Side-chain swaps in a minibinder for a Nostocales DUF6883 protein

The target is the DUF6883 domain-containing protein from Nostocales.

Target sequence: MKLPNPECAIVEIDKIAGYCLNPEHPEGKHKARVFKSALDLDLDDAEELQAILLQAVVNYDAIPGKRNPYGQKYIIDFPLNRSDKQAIIQSVWIVLNNEGFPRLVTCYVI

Starting minibinder sequence: MDEKRIKKELKKKAKKLRKEHKAEELYLKRMVFDEDKNELDVTLSLRYNGFNVDIDADLNVKNISEELLVSYMVDDFDSQISIAKEQIELEQ

A model of the two together, with the target as the first chain:
């Protein structure tokens, strides 16, 4: 099923650039290394990855994840082809009880 | 998977996240590994501005190194803590 109001989804660039693709983050650097090796995505590509995630939430079906007190989590797995490389990205989203649109929680290569 | 080592690391990261988010408390409340599904379920207990809330994250850990596992969990919790803080502040 598609998430509600996917065109209104939020992907915070600080999550992408500050963590997911940040080779200097003490914890995120391990994730950043995988994005680079698997898809040739690095820090300079943060806005590109943001756009990819915003398109994915519109174009792919979601599976319900855990519910927490603030909302319902959802998982969207989608293929990405980039720089002659292929990978599956798992993205985790939440729809808060007091909102009607998805927010990105995290994403990583699987 | 070495559950003792991962639990120790997640406790260490929870202390770091507590300081970064300026929370009153943030600690590892529960960690459960489902070996049949290769799923790790982790619950942190957050206290912020006097409100207590549990934050849950789960991850399929098949073929994931311990470093990536911890990195993925910390990222998930960091985002959820930020969201919880926003929701608590709206009720202030």
């Amino acid at each position: 099923m598609k998430l509600p109001n996917p065109e209104c989804a939020i992907v915070e660039i600080d999550k992408i650039a500050g963590y997911c693709l940040n080779p200097e983050h003490p914890e995120g650097k391990h994730k950043a290394r995988v994005f680079k090796s698997a898809l040739d995505l690095d820090l300079d590509d943060a806005e590109e990855l943001q756009a990819i995630l915003l398109q994915a939430v519109v174009n792919y079906d979601a599976i319900p994840g855990k519910r927490n007190p603030y909302g319902q989590k959802y998982i969207i797995d989608f293929p990405l082809n980039r720089s002659d490389k292929q990978a599956i990205i798992q993205s985790v989203w939440i729809v808060l009880n007091n909102e009607g649109f998805p927010r990105l929680v995290t994403c990583y290569v699987i | 998977m070495d559950e003792k080592r991962i639990k120790k690391e997640l406790k260490k990261k929870a202390k770091k996240l507590r300081k970064e988010h300026k929370a009153e408390e943030l600690y590892l409340k529960r960690m459960v590994f489902d070996e049949d599904k290769n799923e790790l379920d982790v619950t942190l207990s957050l206290r912020y501005n006097g409100f207590n809330v549990d934050i849950d994250a789960d991850l399929n850990v098949k073929n994931i190194s311990e470093e990536l596992l911890v990195s993925y969990m910390v990222d998930d919790f960091d985002s959820q803590i930020s969201i919880a803080k926003e929701q608590i502040e709206l009720e202030q």

All structures and binding effects described here are computed, and none has been checked by experiment.

The first design makes the swaps E67I/Y72Q in the binder's second helix. E67 rests against target H30, while Y72 lies against target K31 and Y108 and hydrogen-bonds to the V109 backbone. The pair gives a predicted gain and becomes the best design so far. I67 keeps the H30 contact, and Q72 stays beside Y108 while hydrogen-bonding to K31 and T106. The smaller amide may suit these polar partners, though either swap could be responsible.

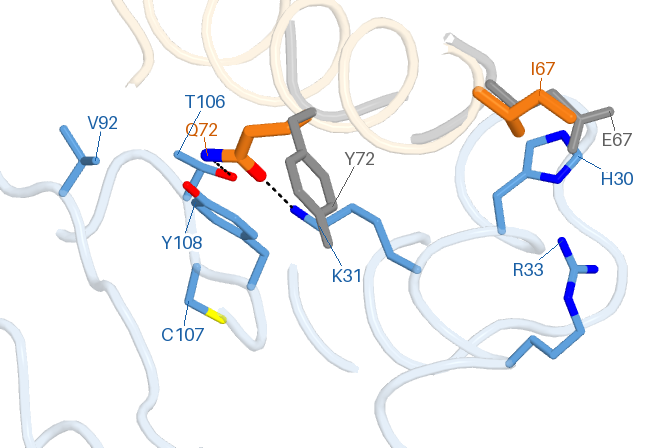
E67I/Y72Q near target H30, K31, T106 and Y108, with old side chains gray, new ones orange and target residues blue. Each close-up shows one of several predicted models, with close polar atoms joined by dashes; the text counts only contacts that most of the models share.

D75K/I88R alters the same helix. D75 forms salt bridges with target K15 and K31, hydrogen-bonds to T106 and touches Y19, whereas I88 only grazes target Y70. The design badly underperforms in silico, with no reliable bound arrangement. A positive charge between two target lysines is a plausible cause.

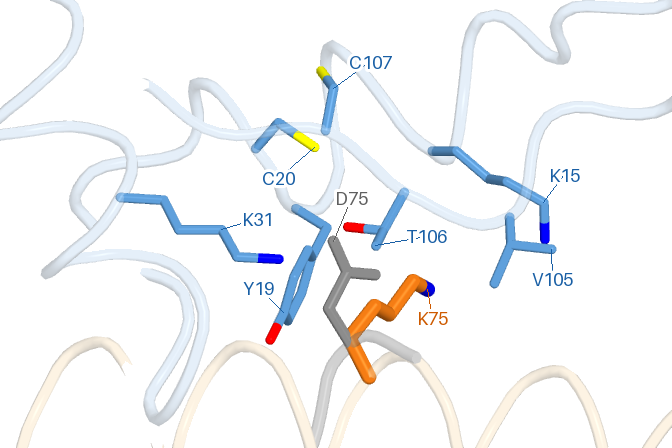
D75K near target K15, Y19, K31 and T106.

In L59Q/S71E, the strand residue L59 starts against target Y108, and the helical S71 hydrogen-bonds to target Y19 and the E27 backbone. This is a poorer predicted binder. Q59 adds a hydrogen bond to Y108, and E71 bonds to H30 and the backbone of H30 and K31 but leaves Y19. The new bonds apparently fail to repay what the pair gives up.

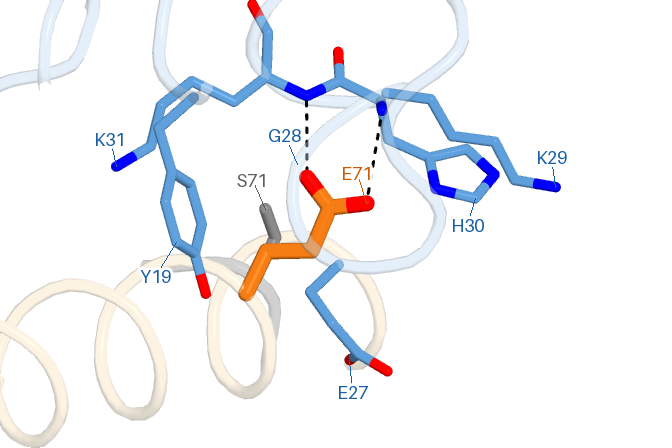
S71E near target Y19, E27, G28, H30 and K31.

S79A removes a helical hydroxyl that hydrogen-bonds to target K15 and the V105 backbone. The modelled interface deteriorates. Alanine still touches V105 but makes neither bond, which suggests that the hydroxyl matters.

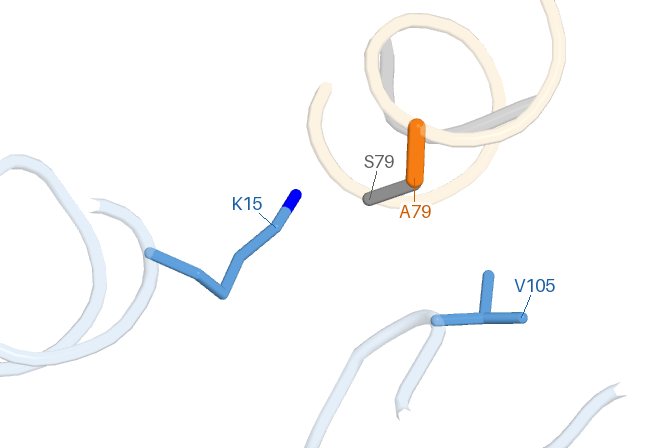
S79A near target K15 and V105.

D54V/L59E/I83T changes two strand residues, D54 at the fringe of target P69 and L59 against Y108, along with the helical I83 against target L96. The predicted loss is large, and the binder cannot be placed with confidence. Making two hydrophobic contacts more polar may be the cost.

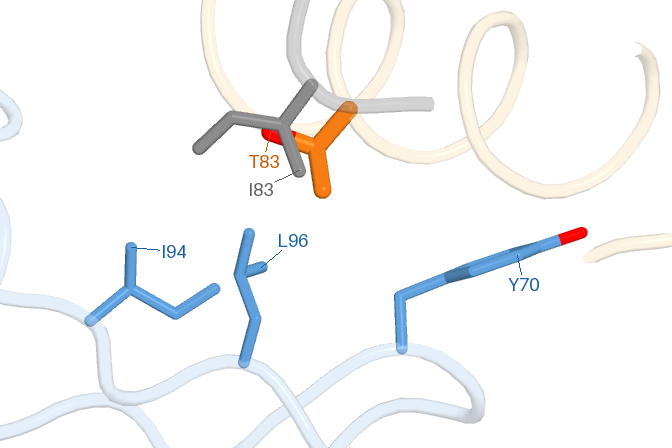
I83T near target Y70, I94 and L96.

V53P/S79T/Q87D replaces the strand residue V53, which touches target Y70, the S79 that bonds to target K15 and V105, and the helical Q87, which meets Y70 and bonds to N98. The result is a much poorer predicted binder with no dependable placement. Proline could disrupt the strand, but the three effects cannot be separated.

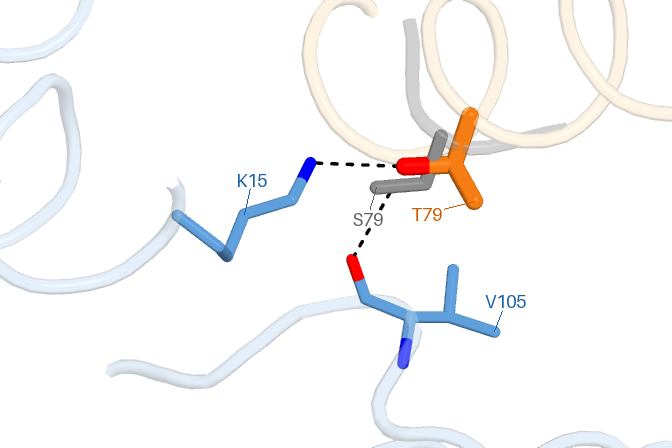
S79T near target K15 and V105.

Q72K/I83L/A84E falls entirely within the second helix. Q72 bonds to target K31 and T106, I83 touches L96, and A84 touches Y70. The combination is predicted to be very harmful and yields no trustworthy complex. Repulsion between the new lysine and target K31 is one possible reason.

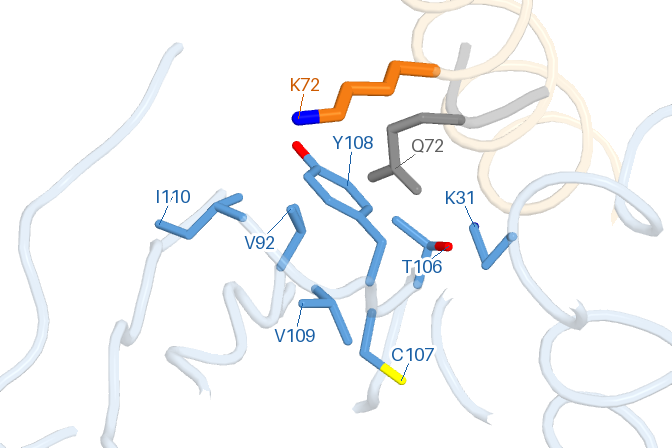
Q72K near target K31, T106 and Y108.

S71V/D75V puts valines where S71 bonds to target Y19 and E27 and where D75 pairs with target K15 and K31. A large predicted loss follows, with the binder's position left uncertain. Valine side chains cannot hydrogen-bond and are poor helix formers, and both properties may count.

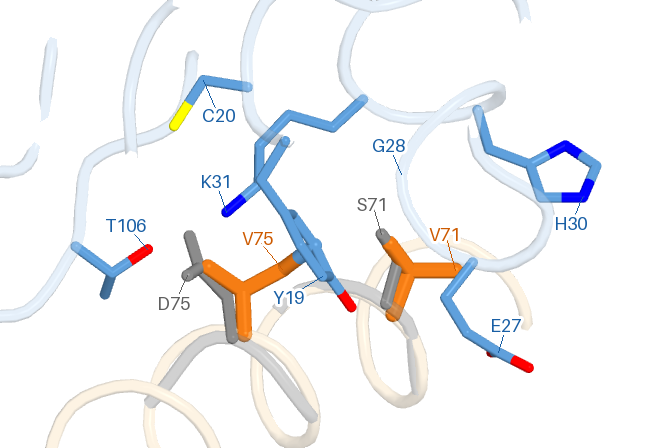
S71V/D75V near target Y19, E27, K31 and T106.

D75H alone exchanges the aspartate that bridges target K15 and K31 and bonds to T106. It outperforms the best design so far in silico and is carried forward. H75 gives up both salt bridges yet keeps the T106 bond and lies against K15 and Y19. Binder D78 and S79 also lose their links to K15. A negative charge is evidently dispensable here, and a ring that can both pack and hydrogen-bond may fit better.

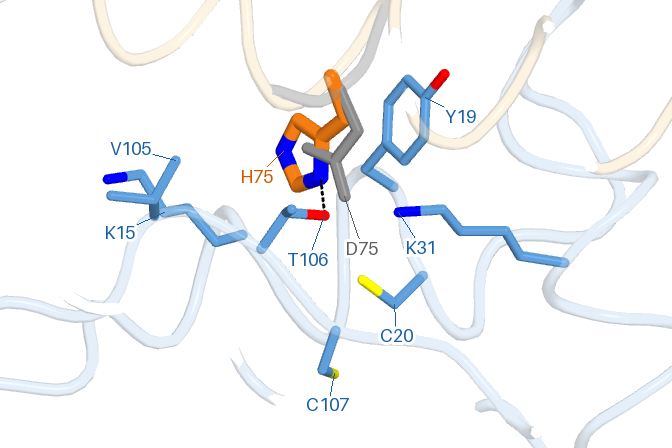
D75H near target K15, Y19, K31 and T106.

D56V/D58W/L68F replaces two strand aspartates beside target K66, along with the helical L68, which touches target K31, V34 and Y108. The modelled interface deteriorates sharply. V56 makes backbone bonds to N68 and K73, W58 spreads over G65, K66 and K73, and F68 loses V34. Removing acids near target lysines could outweigh the added packing, as could a poor fit of the phenylalanine.

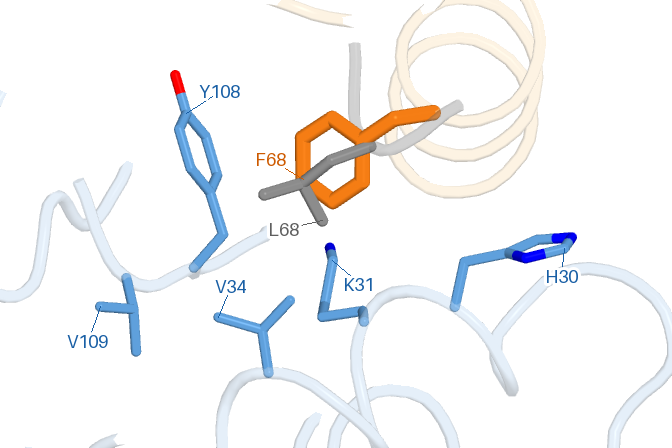
L68F near target K31, V34 and Y108.

K13R/Q72D changes K13, in the first helix and salt-bridged to target E27, and Q72, which bonds to target K31 and touches Y108. Predicted binding falls steeply, and no convincing complex emerges. Arginine preserves the charge, so the shorter reach of aspartate is a reasonable but unproven suspect.

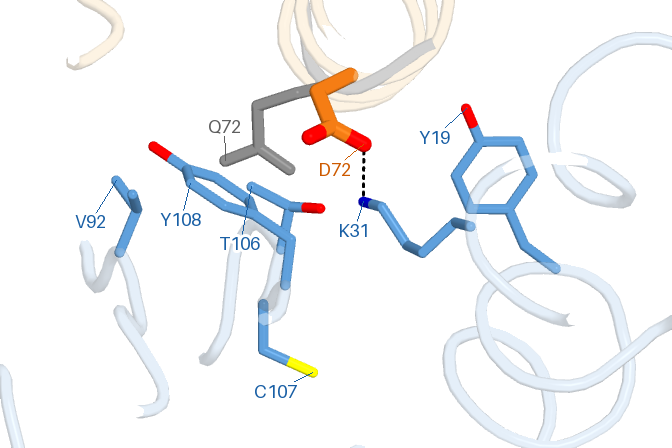
Q72D near target K31, T106 and Y108.

Q72K/D76E/L90V involves three helical residues: Q72 bonded to target K31, D76 paired with target K73, and L90 just brushing N98. The design underperforms by a wide margin in silico. E76 keeps its salt bridge and V90 has no lasting contact, while K72 remains against K31 and Y108 without the hydrogen bond. Adjacent positive charges may again be at fault.

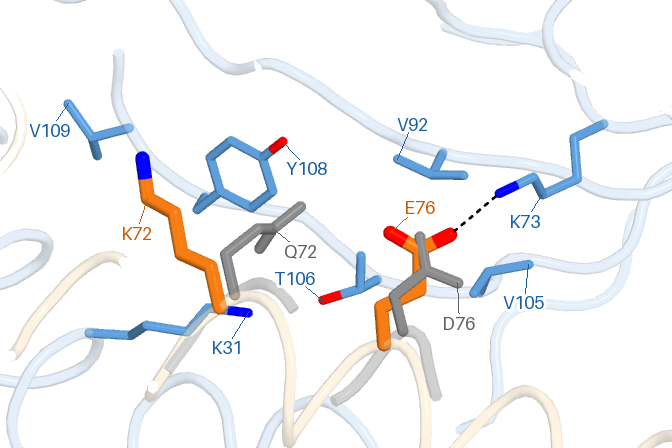
Q72K/D76E near target K31, K73, V105 and Y108.

A57F/S71R enlarges the strand residue A57, in marginal contact with target K73, and S71, which bonds to target Y19 and E27 and touches H30. The swaps are predicted to be severely harmful and leave the binding mode unresolved. Either could cause crowding, and arginine also brings positive charge toward K31.

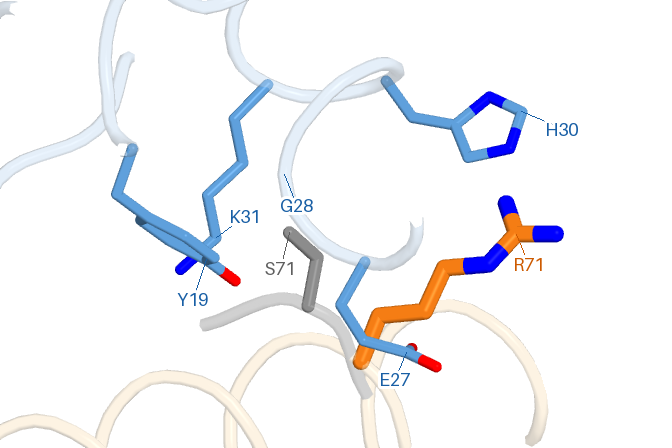
S71R near target Y19, E27, H30 and K31.

S71E by itself replaces that serine and its bonds to target Y19 and E27. It brings a large predicted loss. Glutamate again bonds to H30 and the backbone of H30 and K31, while binder L68 loses target Y108 and binder Q72 loses its packing with K31. These contacts do not clearly explain so large a drop.

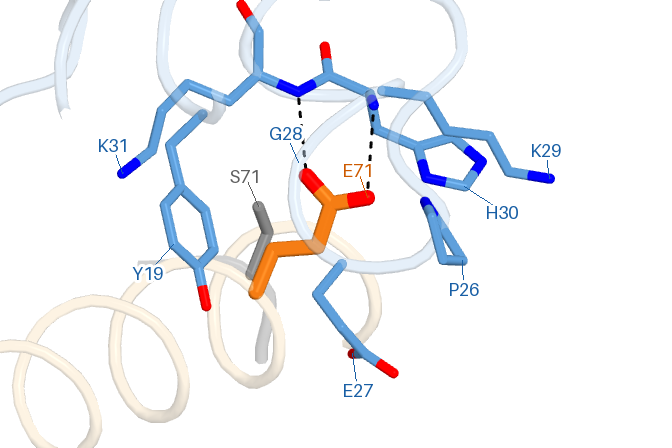
S71E near target Y19, E27, G28, H30 and K31.

L68D puts an acid in place of the leucine lying against target K31, V34 and Y108. The design is a far poorer predicted binder. D68 forms a salt bridge with target R33 but abandons all those contacts, suggesting that hydrophobic packing is worth more here than a charge pair.

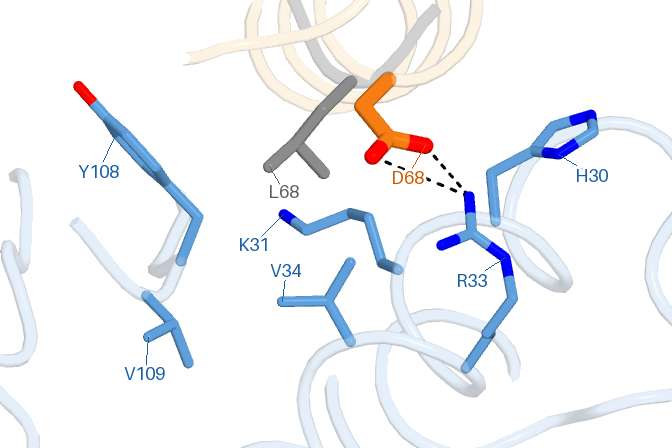
L68D near target K31, R33, V34 and Y108.

I88V shortens a helical residue that scarcely reaches target Y70. The swap is predicted to be harmless, and the best design so far stays as it is. V88 makes no persistent contact, as fits a peripheral position.

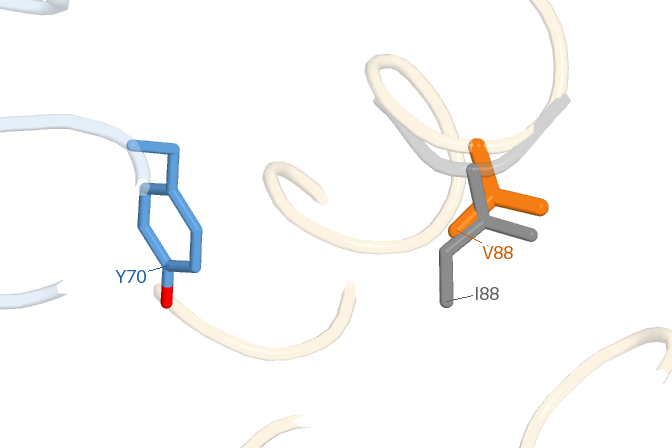
I88V near target Y70.

I67V/S71E/A84M changes I67 against target H30, S71 with its bonds to target Y19 and E27, and A84 against target Y70. The modelled interface improves, and all three swaps are kept. V67 and M84 retain their partners, E71 makes the same bonds as before, and binder I55 now reaches Y70. Since S71E alone is very harmful in silico on this background, one or both companions must change the balance. Methionine may cover Y70 better, but neither companion is tested alone.

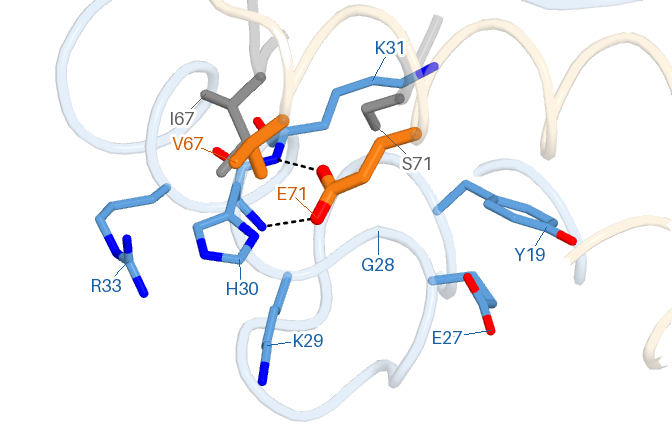
I67V/S71E near target E27, G28, H30 and K31.

L59M exchanges the strand leucine resting against target Y108. Predicted binding is essentially unchanged, and the swap is not adopted. M59 keeps the contact, so either hydrophobic side chain seems adequate.

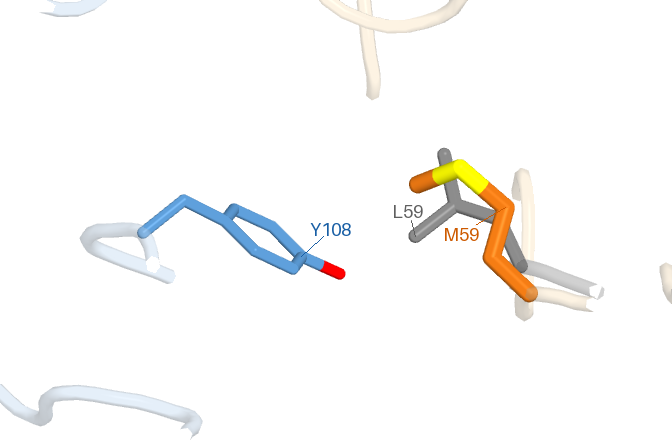
L59M near target Y108.

The best design overall carries E67V/S71E/Y72Q/D75H/A84M. It is a far better predicted binder than the start, and its interface is modelled with confidence.

Final sequence: MDEKRIKKELKKKAKKLRKEHKAEELYLKRMVFDEDKNELDVTLSLRYNGFNVDIDADLNVKNISEVLLVEQMVHDFDSQISIMKEQIELEQ

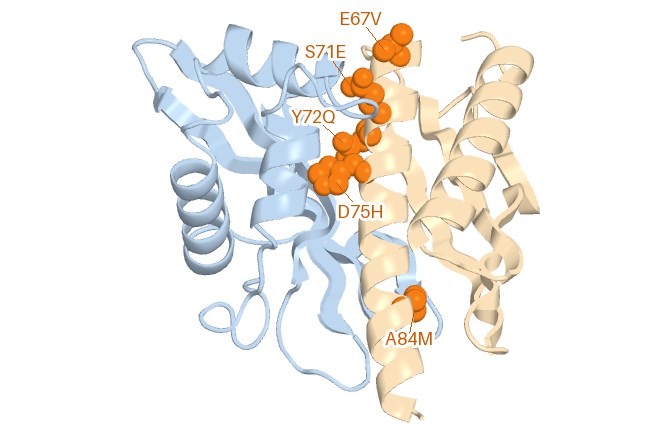
The final complex, with the target pale blue, the binder pale orange and the side chains that differ from the start as orange spheres.

The predictions favor a binder whose second helix carries most of the interface, with hydrogen-bonding side chains at its center: glutamine at 72 and histidine at 75 facing target K31 and T106, and serine at 79 facing the V105 backbone. Around them, they favor hydrophobic residues, with leucine at 68 against target V34 and leucine or methionine at 59 against Y108. Binder V67, I83 and M84 cover target H30, L96 and Y70, though their separate contributions are unknown. Binder K13, D41, D76, D78 and E86 supply salt bridges to target E27, K66, K73, K15 and R103, respectively.

The clearest things to avoid, on these predictions, are aspartate at 68, alanine at 79, and glutamate at 71 without its accompanying swaps. Positive charge at 71, 72 or 75, near target K31, appears only in much poorer predicted binders, although always alongside other changes. An added hydrogen bond or salt bridge does not guarantee a predicted gain and has to be weighed against the contacts it displaces.